Side-chain preferences of a minibinder against a Bacteroidota dihydroorotase

The binder covers a long, largely hydrophobic helix at the N-terminus of a dihydroorotase from Bacteroidota, along with part of a loop near the C-terminus. It is a 71-residue minibinder of three helices. Every structure and binding effect described here is computed, and none is measured.

Target sequence: MKNNILNSVLLFFITAFMYSQSAASNFNVGDVFLIGTVKYNKYKYINFPRANFIIKKGGIANYKNIRGEKVVIIAIEEKNNGKHVATIKLSKPKKFFNSYKYVTVDVHQAIKNKELLRIQE

Starting binder: SPPVRMAEELQRAPFRRLAREIEREVGGEEGEEIVREMSRIFERFLASSNFDGEAHAKEMMPPLERVFAAL

Predicted complex (target, then binder):
Amino acid sequence: MKNNILNSVLLFFITAFMYSQSAASNFNVGDVFLIGTVKYNKYKYINFPRANFIIKKGGIANYKNIRGEKVVIIAIEEKNNGKHVATIKLSKPKKFFNSYKYVTVDVHQAIKNKELLRIQE
Amino acid sequence: SPPVRMAEELQRAPFRRLAREIEREVGGEEGEEIVREMSRIFERFLASSNFDGEAHAKEMMPPLERVFAAL
């Protein structure tokens, strides 16, 4: 049996998977991200308000126009299950949908699922 | 960005170990070709802004299957 090669494969994939999880969790207050493009403009991990609440606040419920906008993390809370929930705002001096200054985001999942994108430049 | 770059370098050591074992056990041009393919995949994922571990593993399966078929 080729135990050395099996151990090397196992080690590589474990460390690659841990690296993947660590990279998704490497964020701080003040970090800037881009809002990604998602299927049907339906974000699972960024907790955008629902359209009826946006309209009730006099806003514009257009989820297509949020794509590519820059956001900044202003607060992070670690939940009991290790989940990191951040509060984000638009980097520009405007509100989400002209009605909400802040939204929350499950940062790990949002980065993993490309709802938030890192800025590399 | 230095912490991200250092973490990337640390991830390369397990890959180099795996590559060495593949070249040793498979040998020849086939072993070298498999390592070259795996290196191309690994470096592309390391360079990406969001290292997707599940997608990385899925892309690595074909060259890994070649390794075990050659043993």

At the start, binder Pro14, Phe15, Leu18, Phe42, His56 and Met60 surround target Phe12. The binder's third helix runs along target Leu6, Val9 and Phe13, and the loop before it reaches target Arg118 and Gln120. Each mutant is made from, and compared with, the best design so far, called the parent.

The modeled complex suggests that F42Y leaves binding about the same. In binder helix 2, tyrosine rests against target Phe12 just as phenylalanine does, although binder Glu25 loses touch with target Ile5. The shared aromatic ring probably does the work, and the parent is kept.

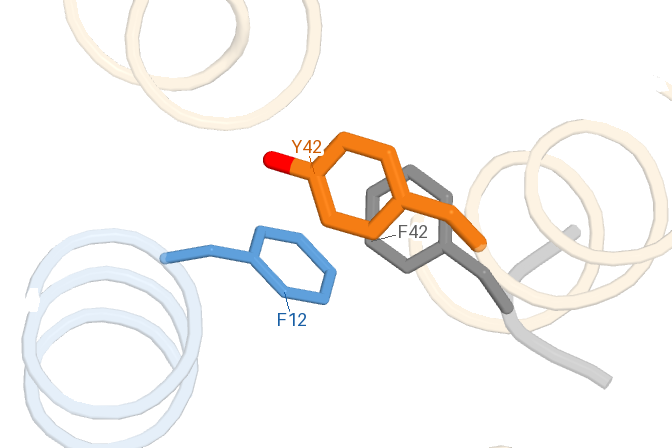
F42Y beside target Phe12, with the old side chain in gray, the new one in orange and the target in blue. Dashes in these pictures mark polar contacts in a single prediction; the discussion ignores those that don't recur across predictions.

R17K with L64K is predicted to destabilize the complex severely. In the parent, Arg17 of helix 1 only grazes target Ser8 and Leu11, while Leu64 of helix 3 sits against target Val9 and Phe13. The mutant cannot be placed reliably on the target and is dropped. A charged lysine on that hydrophobic patch is the likelier cause, though the two substitutions are not separated.

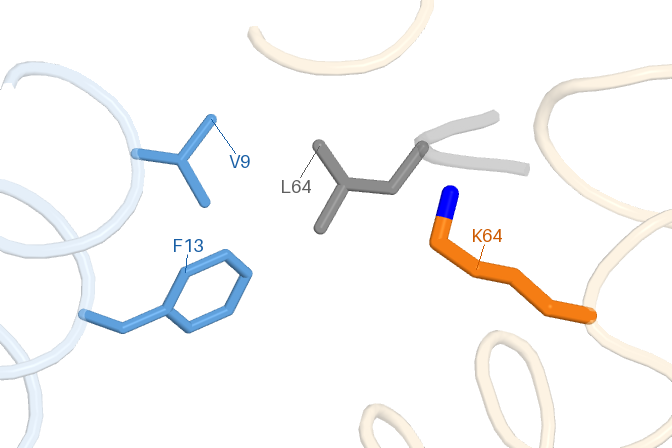
L64K near target Val9 and Phe13, with the mutant overlaid on the parent's pose.

In predicted binding, the V4S mutant is essentially unchanged. Val4, early in binder helix 1, only brushes target Asn26, and serine finds no lasting partner. Binder Glu21 picks up target Asn4 as binder Ser49 lets go of target Gln120. So peripheral a side chain seems to have little to lose, and valine stays.

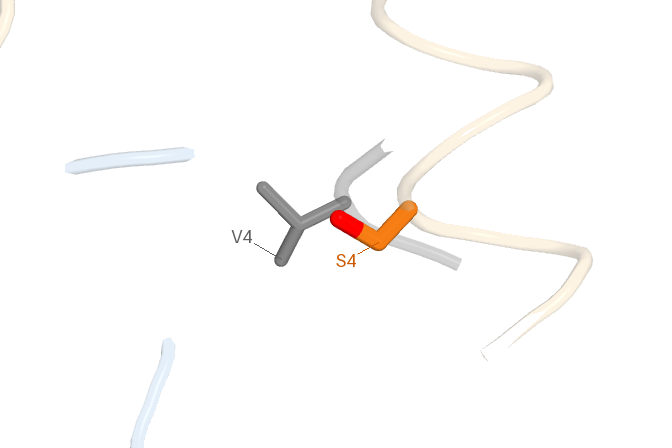
V4S, with the parent overlaid on the mutant's pose and no target residue close enough to draw.

Modeled next are I22F and H56L, which together appear to impair binding. The parent's Ile22, in helix 1, hardly reaches target Ile5, whereas its His56, in helix 3, helps enclose target Phe12. The mutant has no dependable pose, so its contacts cannot explain the loss. Added bulk in helix 1 or a poorer fit around target Phe12 could be responsible, and neither substitution is kept.

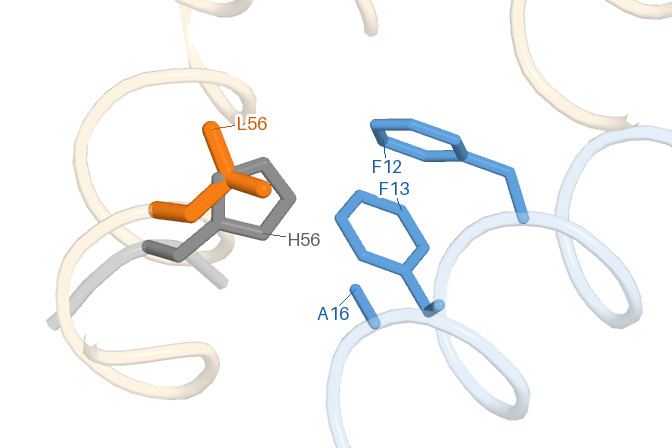
H56L with target Phe12, Phe13 and Ala16.

G53H seems not to matter for predicted binding. At the beginning of binder helix 3, glycine makes a backbone hydrogen bond to target Ser20. Histidine instead leans on target Phe17 and Ser20, and binder Phe68 adds a contact with target Ile5. Trading a hydrogen bond for packing may simply come out even, and the parent stands.

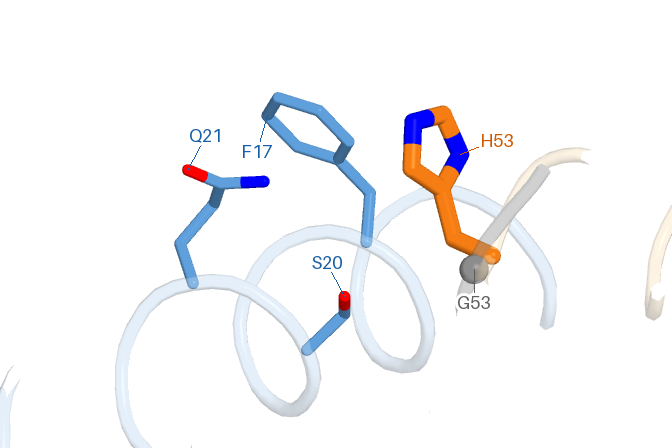
G53H with target Phe17, Ser20 and Gln21.

The modeled complex suggests that P14S tightens binding. Proline in binder helix 1 lies against target Phe12 and Thr15, while serine lies against target Leu11 and Thr15 and hydrogen-bonds to the latter. Binder Pro3, Val4 and Asn50 gain contacts with target Ser22, Asn26 and Leu117, respectively, though two backbone hydrogen bonds to target Ser20 disappear. Removing a mid-helix proline plausibly relieves strain, and a small hydroxyl side chain suits the threonine opposite. This mutant becomes the parent.

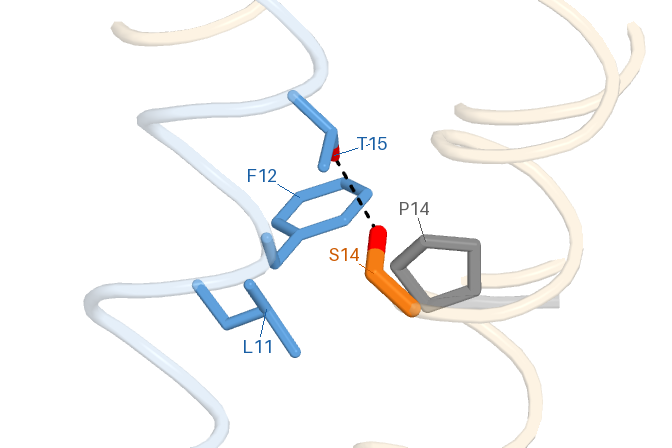
P14S with target Leu11, Phe12 and Thr15.

The computed outcome of S1Q with F51M is a less stable complex. Binder Ser1 only skims target Asn26, and glutamine holds no steady contact. In the binder loop, Phe51 covers target Tyr19 and Ser20, whereas methionine meets target Tyr19 and Ala23. Neighboring binder Asn50 and Asp52 lose their packing against target Leu117 and Lys114, despite gains elsewhere. The ring may brace this loop, although its effect is not isolated, and the pair is discarded.

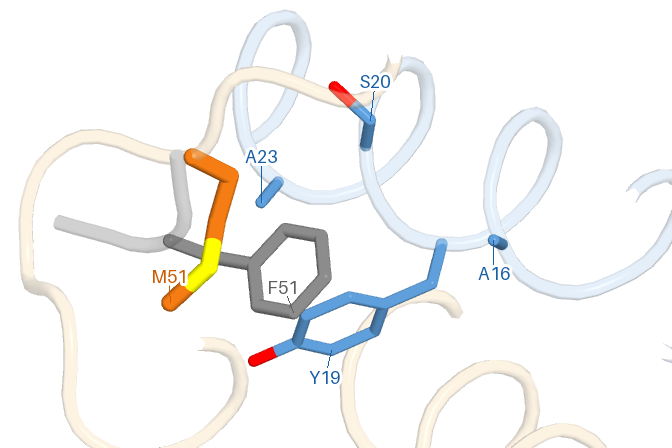
F51M with target Ala16, Tyr19, Ser20 and Ala23.

For the mutant combining Q11M and N50W, expected binding is about the same. In binder helix 1, methionine keeps glutamine's contacts with target Thr15 and Ala16 and adds target Phe12 and Tyr19. In the loop, binder Asn50 touches target Leu117 and Arg118 and hydrogen-bonds to the arginine's backbone, all of which tryptophan exchanges for packing against target Ala24 and Lys112. Gains and losses may cancel, and neither substitution is carried forward.

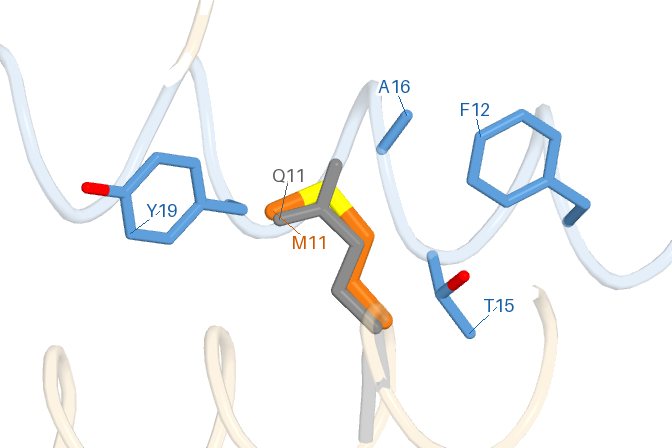
Q11M with target Phe12, Thr15, Ala16 and Tyr19.

When L10G is modeled, it appears to leave binding unaffected. Leucine and glycine alike make only glancing contact with target Thr15 from binder helix 1, so this side chain probably contributes little to the interface. The parent keeps its leucine.

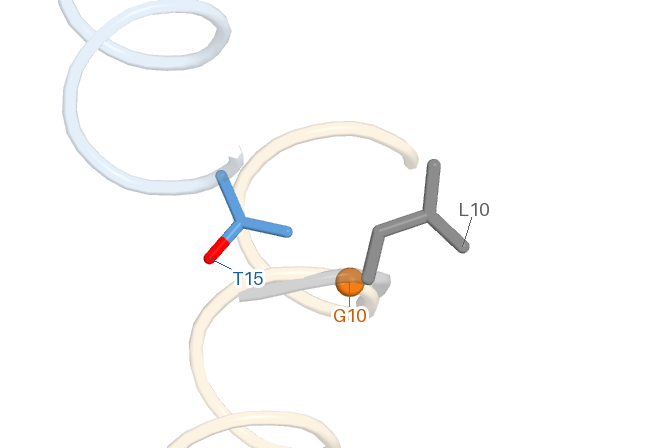
L10G beside target Thr15.

L64Y seems to hurt predicted binding. From binder helix 3, tyrosine meets target Val9 and Phe13 as leucine does. Around it the contacts shuffle: binder Phe68 leaves target Val9, and binder Val67 replaces binder Glu21 at target Ile5. A larger ring with a polar tip may fit this hydrophobic seam less snugly, and leucine is retained.

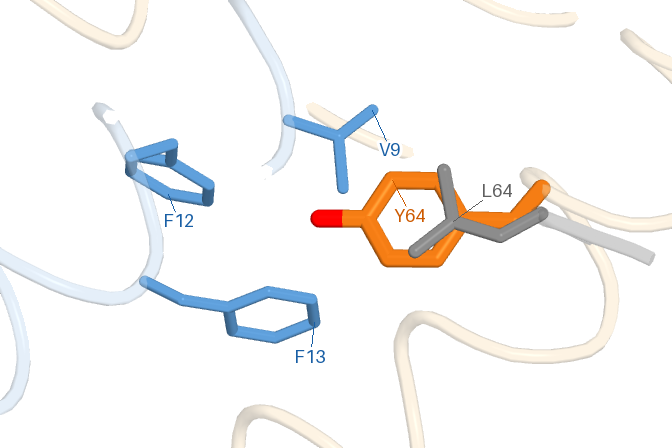
L64Y with target Val9, Phe12 and Phe13.

The modeled complex suggests that F68Y makes little difference to binding. Phe68, late in binder helix 3, rests on target Leu6 and Val9, while tyrosine has no persistent contact. Binder Val67 gains target Ile5, which may compensate, but the contacts do not fully explain the tolerance. The parent stays.

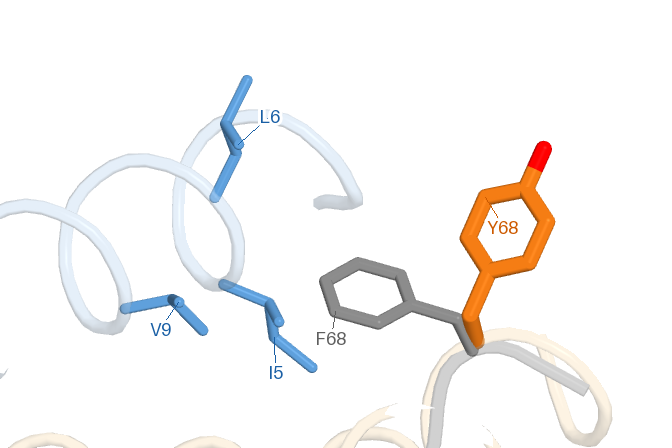
F68Y with target Ile5, Leu6 and Val9.

E21S with S49Y is predicted to destabilize the complex. Glu21 of binder helix 1 lies against target Ile5, and the shorter serine scarcely reaches target Ile5 or Ser8. In the binder loop, tyrosine extends Ser49's contact with target Gln120 to target Arg118 and Ile119. Lost reach in the helix or awkward bulk in the loop might outweigh that wider coverage, and both substitutions are set aside.

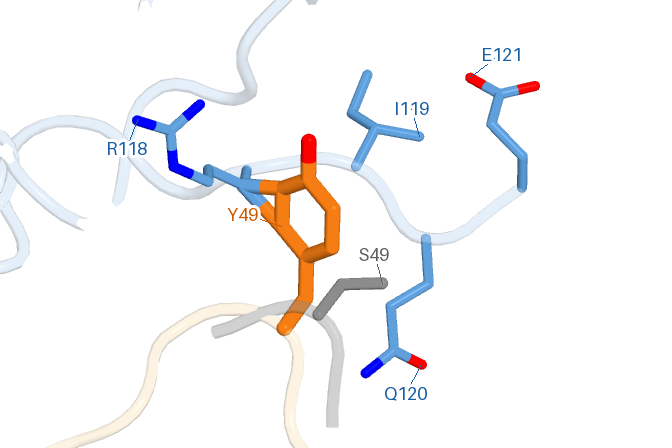
S49Y with target Arg118, Ile119, Gln120 and Glu121.

In predicted binding, the mutant carrying S14I and D52W is badly impaired. It removes both the hydroxyl of binder Ser14, a hydrogen-bond partner of target Thr15, and the charge of binder Asp52, which forms a salt bridge from the loop to target Lys114. No trustworthy pose emerges, and the mutant is dropped. Bulky hydrophobic residues probably cannot stand in for these polar links, but either substitution could dominate.

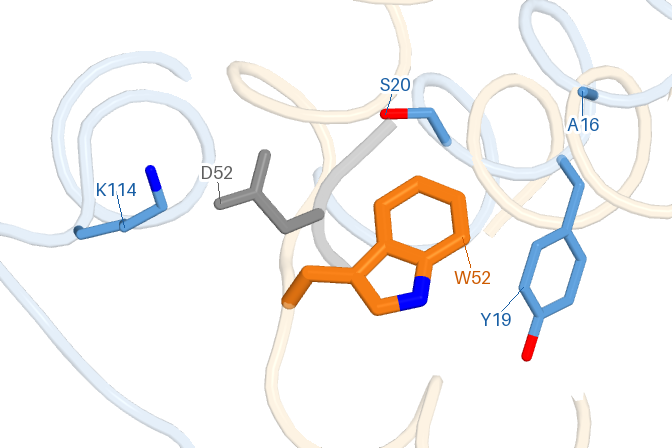
D52W near target Ala16, Tyr19, Ser20 and Lys114, with the mutant overlaid on the parent's pose.

Here the modeled substitution is G53D, and it appears to enhance binding greatly. Glycine in this parent hardly contacts target Ser20. Aspartate presses against that serine, hydrogen-bonds to it and forms a salt bridge with target Lys112. Binder Met60 and Met61 also settle onto target Phe13, and binder Phe51 regains target Ala16. Since histidine gave no gain in the earlier parent, the carboxylate seems to matter more than filling space. This mutant becomes the parent, carrying P14S with it.

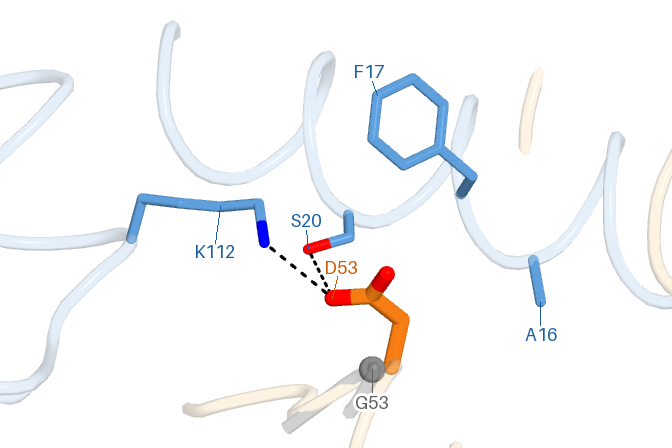
G53D with target Ala16, Phe17, Ser20 and Lys112.

L46I with D53F seems to hurt computed binding. Leu46 of binder helix 2 rests on target Tyr19, which isoleucine only brushes. Phenylalanine at binder position 53 reaches target Phe13, Ala16 and Phe17 but gives up aspartate's hydrogen bond and salt bridge. The new hydrophobic contacts apparently do not repay the combined losses, and the parent is kept.

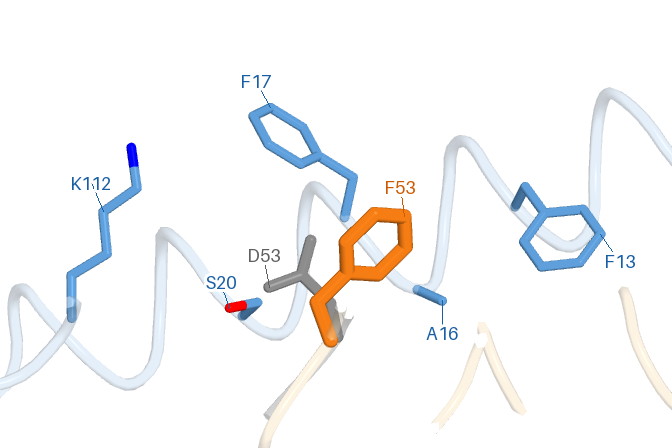
D53F with target Phe13, Ala16, Phe17, Ser20 and Lys112.

Modeling suggests that Q11F with S48P loosens binding sharply. Binder Gln11 sits against target Thr15 and Ala16, while binder Ser48, in the loop, only grazes target Gln120. The mutant has no reliable placement and is not kept. A rigid ring might crowd a site that accommodated flexible methionine, or proline might distort the loop, but there are no contacts to decide between them.

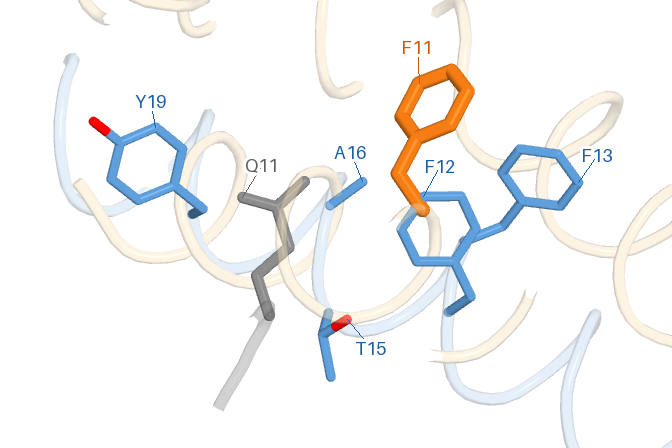
Q11F near target Phe12, Phe13, Thr15, Ala16 and Tyr19, with the mutant overlaid on the parent's pose.

The predicted outcome of E21Q with S49P is a more stable complex. In this parent, Glu21 only skirts target Asn4, Ile5 and Ser8. Glutamine packs against the first two and hydrogen-bonds to target Ser8 and the backbone of target Asn4, perhaps because its amide can donate hydrogen bonds as a carboxylate cannot. Proline keeps binder Ser49's packing against target Gln120 but loses its hydrogen bonds. At target Lys114, a backbone hydrogen bond with binder Phe51 replaces the salt bridge with binder Asp52. Both substitutions are kept, and neither can be credited alone.

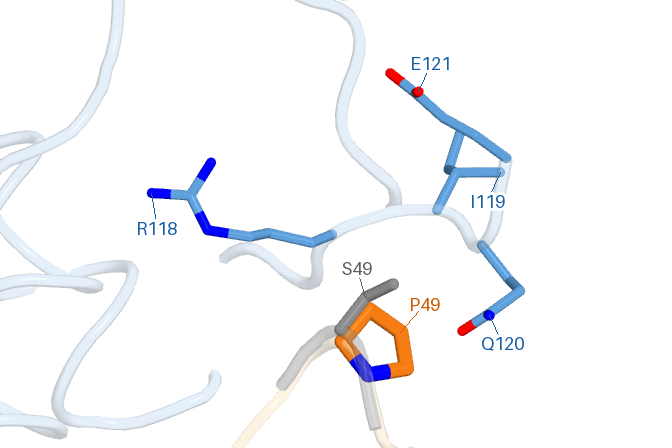
S49P with target Arg118, Ile119, Gln120 and Glu121.

The best design combines P14S, E21Q, S49P and G53D. It is predicted to bind far better than the start, with a confidently modeled interface.

Final binder: SPPVRMAEELQRASFRRLARQIEREVGGEEGEEIVREMSRIFERFLASPNFDDEAHAKEMMPPLERVFAAL

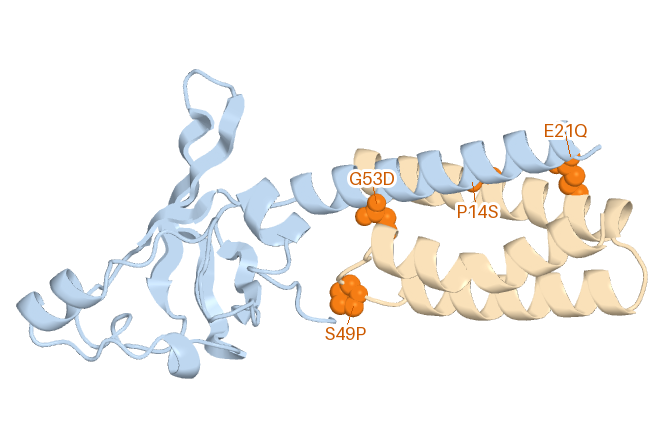
The whole final complex, with the target in pale blue, the binder in pale orange and side chains that differ from the start as orange spheres.

The predictions favor a hydrophobic core with polar links at its edges. Binder Phe15, Leu18, Phe42, His56 and Met60 enclose target Phe12, binder Leu64 fits against target Val9 and Phe13, and binder Leu46 and Phe51 cover target Tyr19. Around that core, they favor serine at binder position 14 facing target Thr15 and aspartate at 53 facing target Ser20, with both hydrogen bonds persisting in the final model. Glutamine at binder position 21, facing target Asn4 and Ser8, is favored together with proline at 49.

Binder positions 4, 10, 42 and 68 tolerate the substitutions tried. The predictions argue against tyrosine at binder position 64. Less certainly, because the evidence comes from paired substitutions, they also disfavor lysine there, loss of the ring at 51 or 56, and bulky hydrophobic replacements for the polar residues at 14, 52 and 53.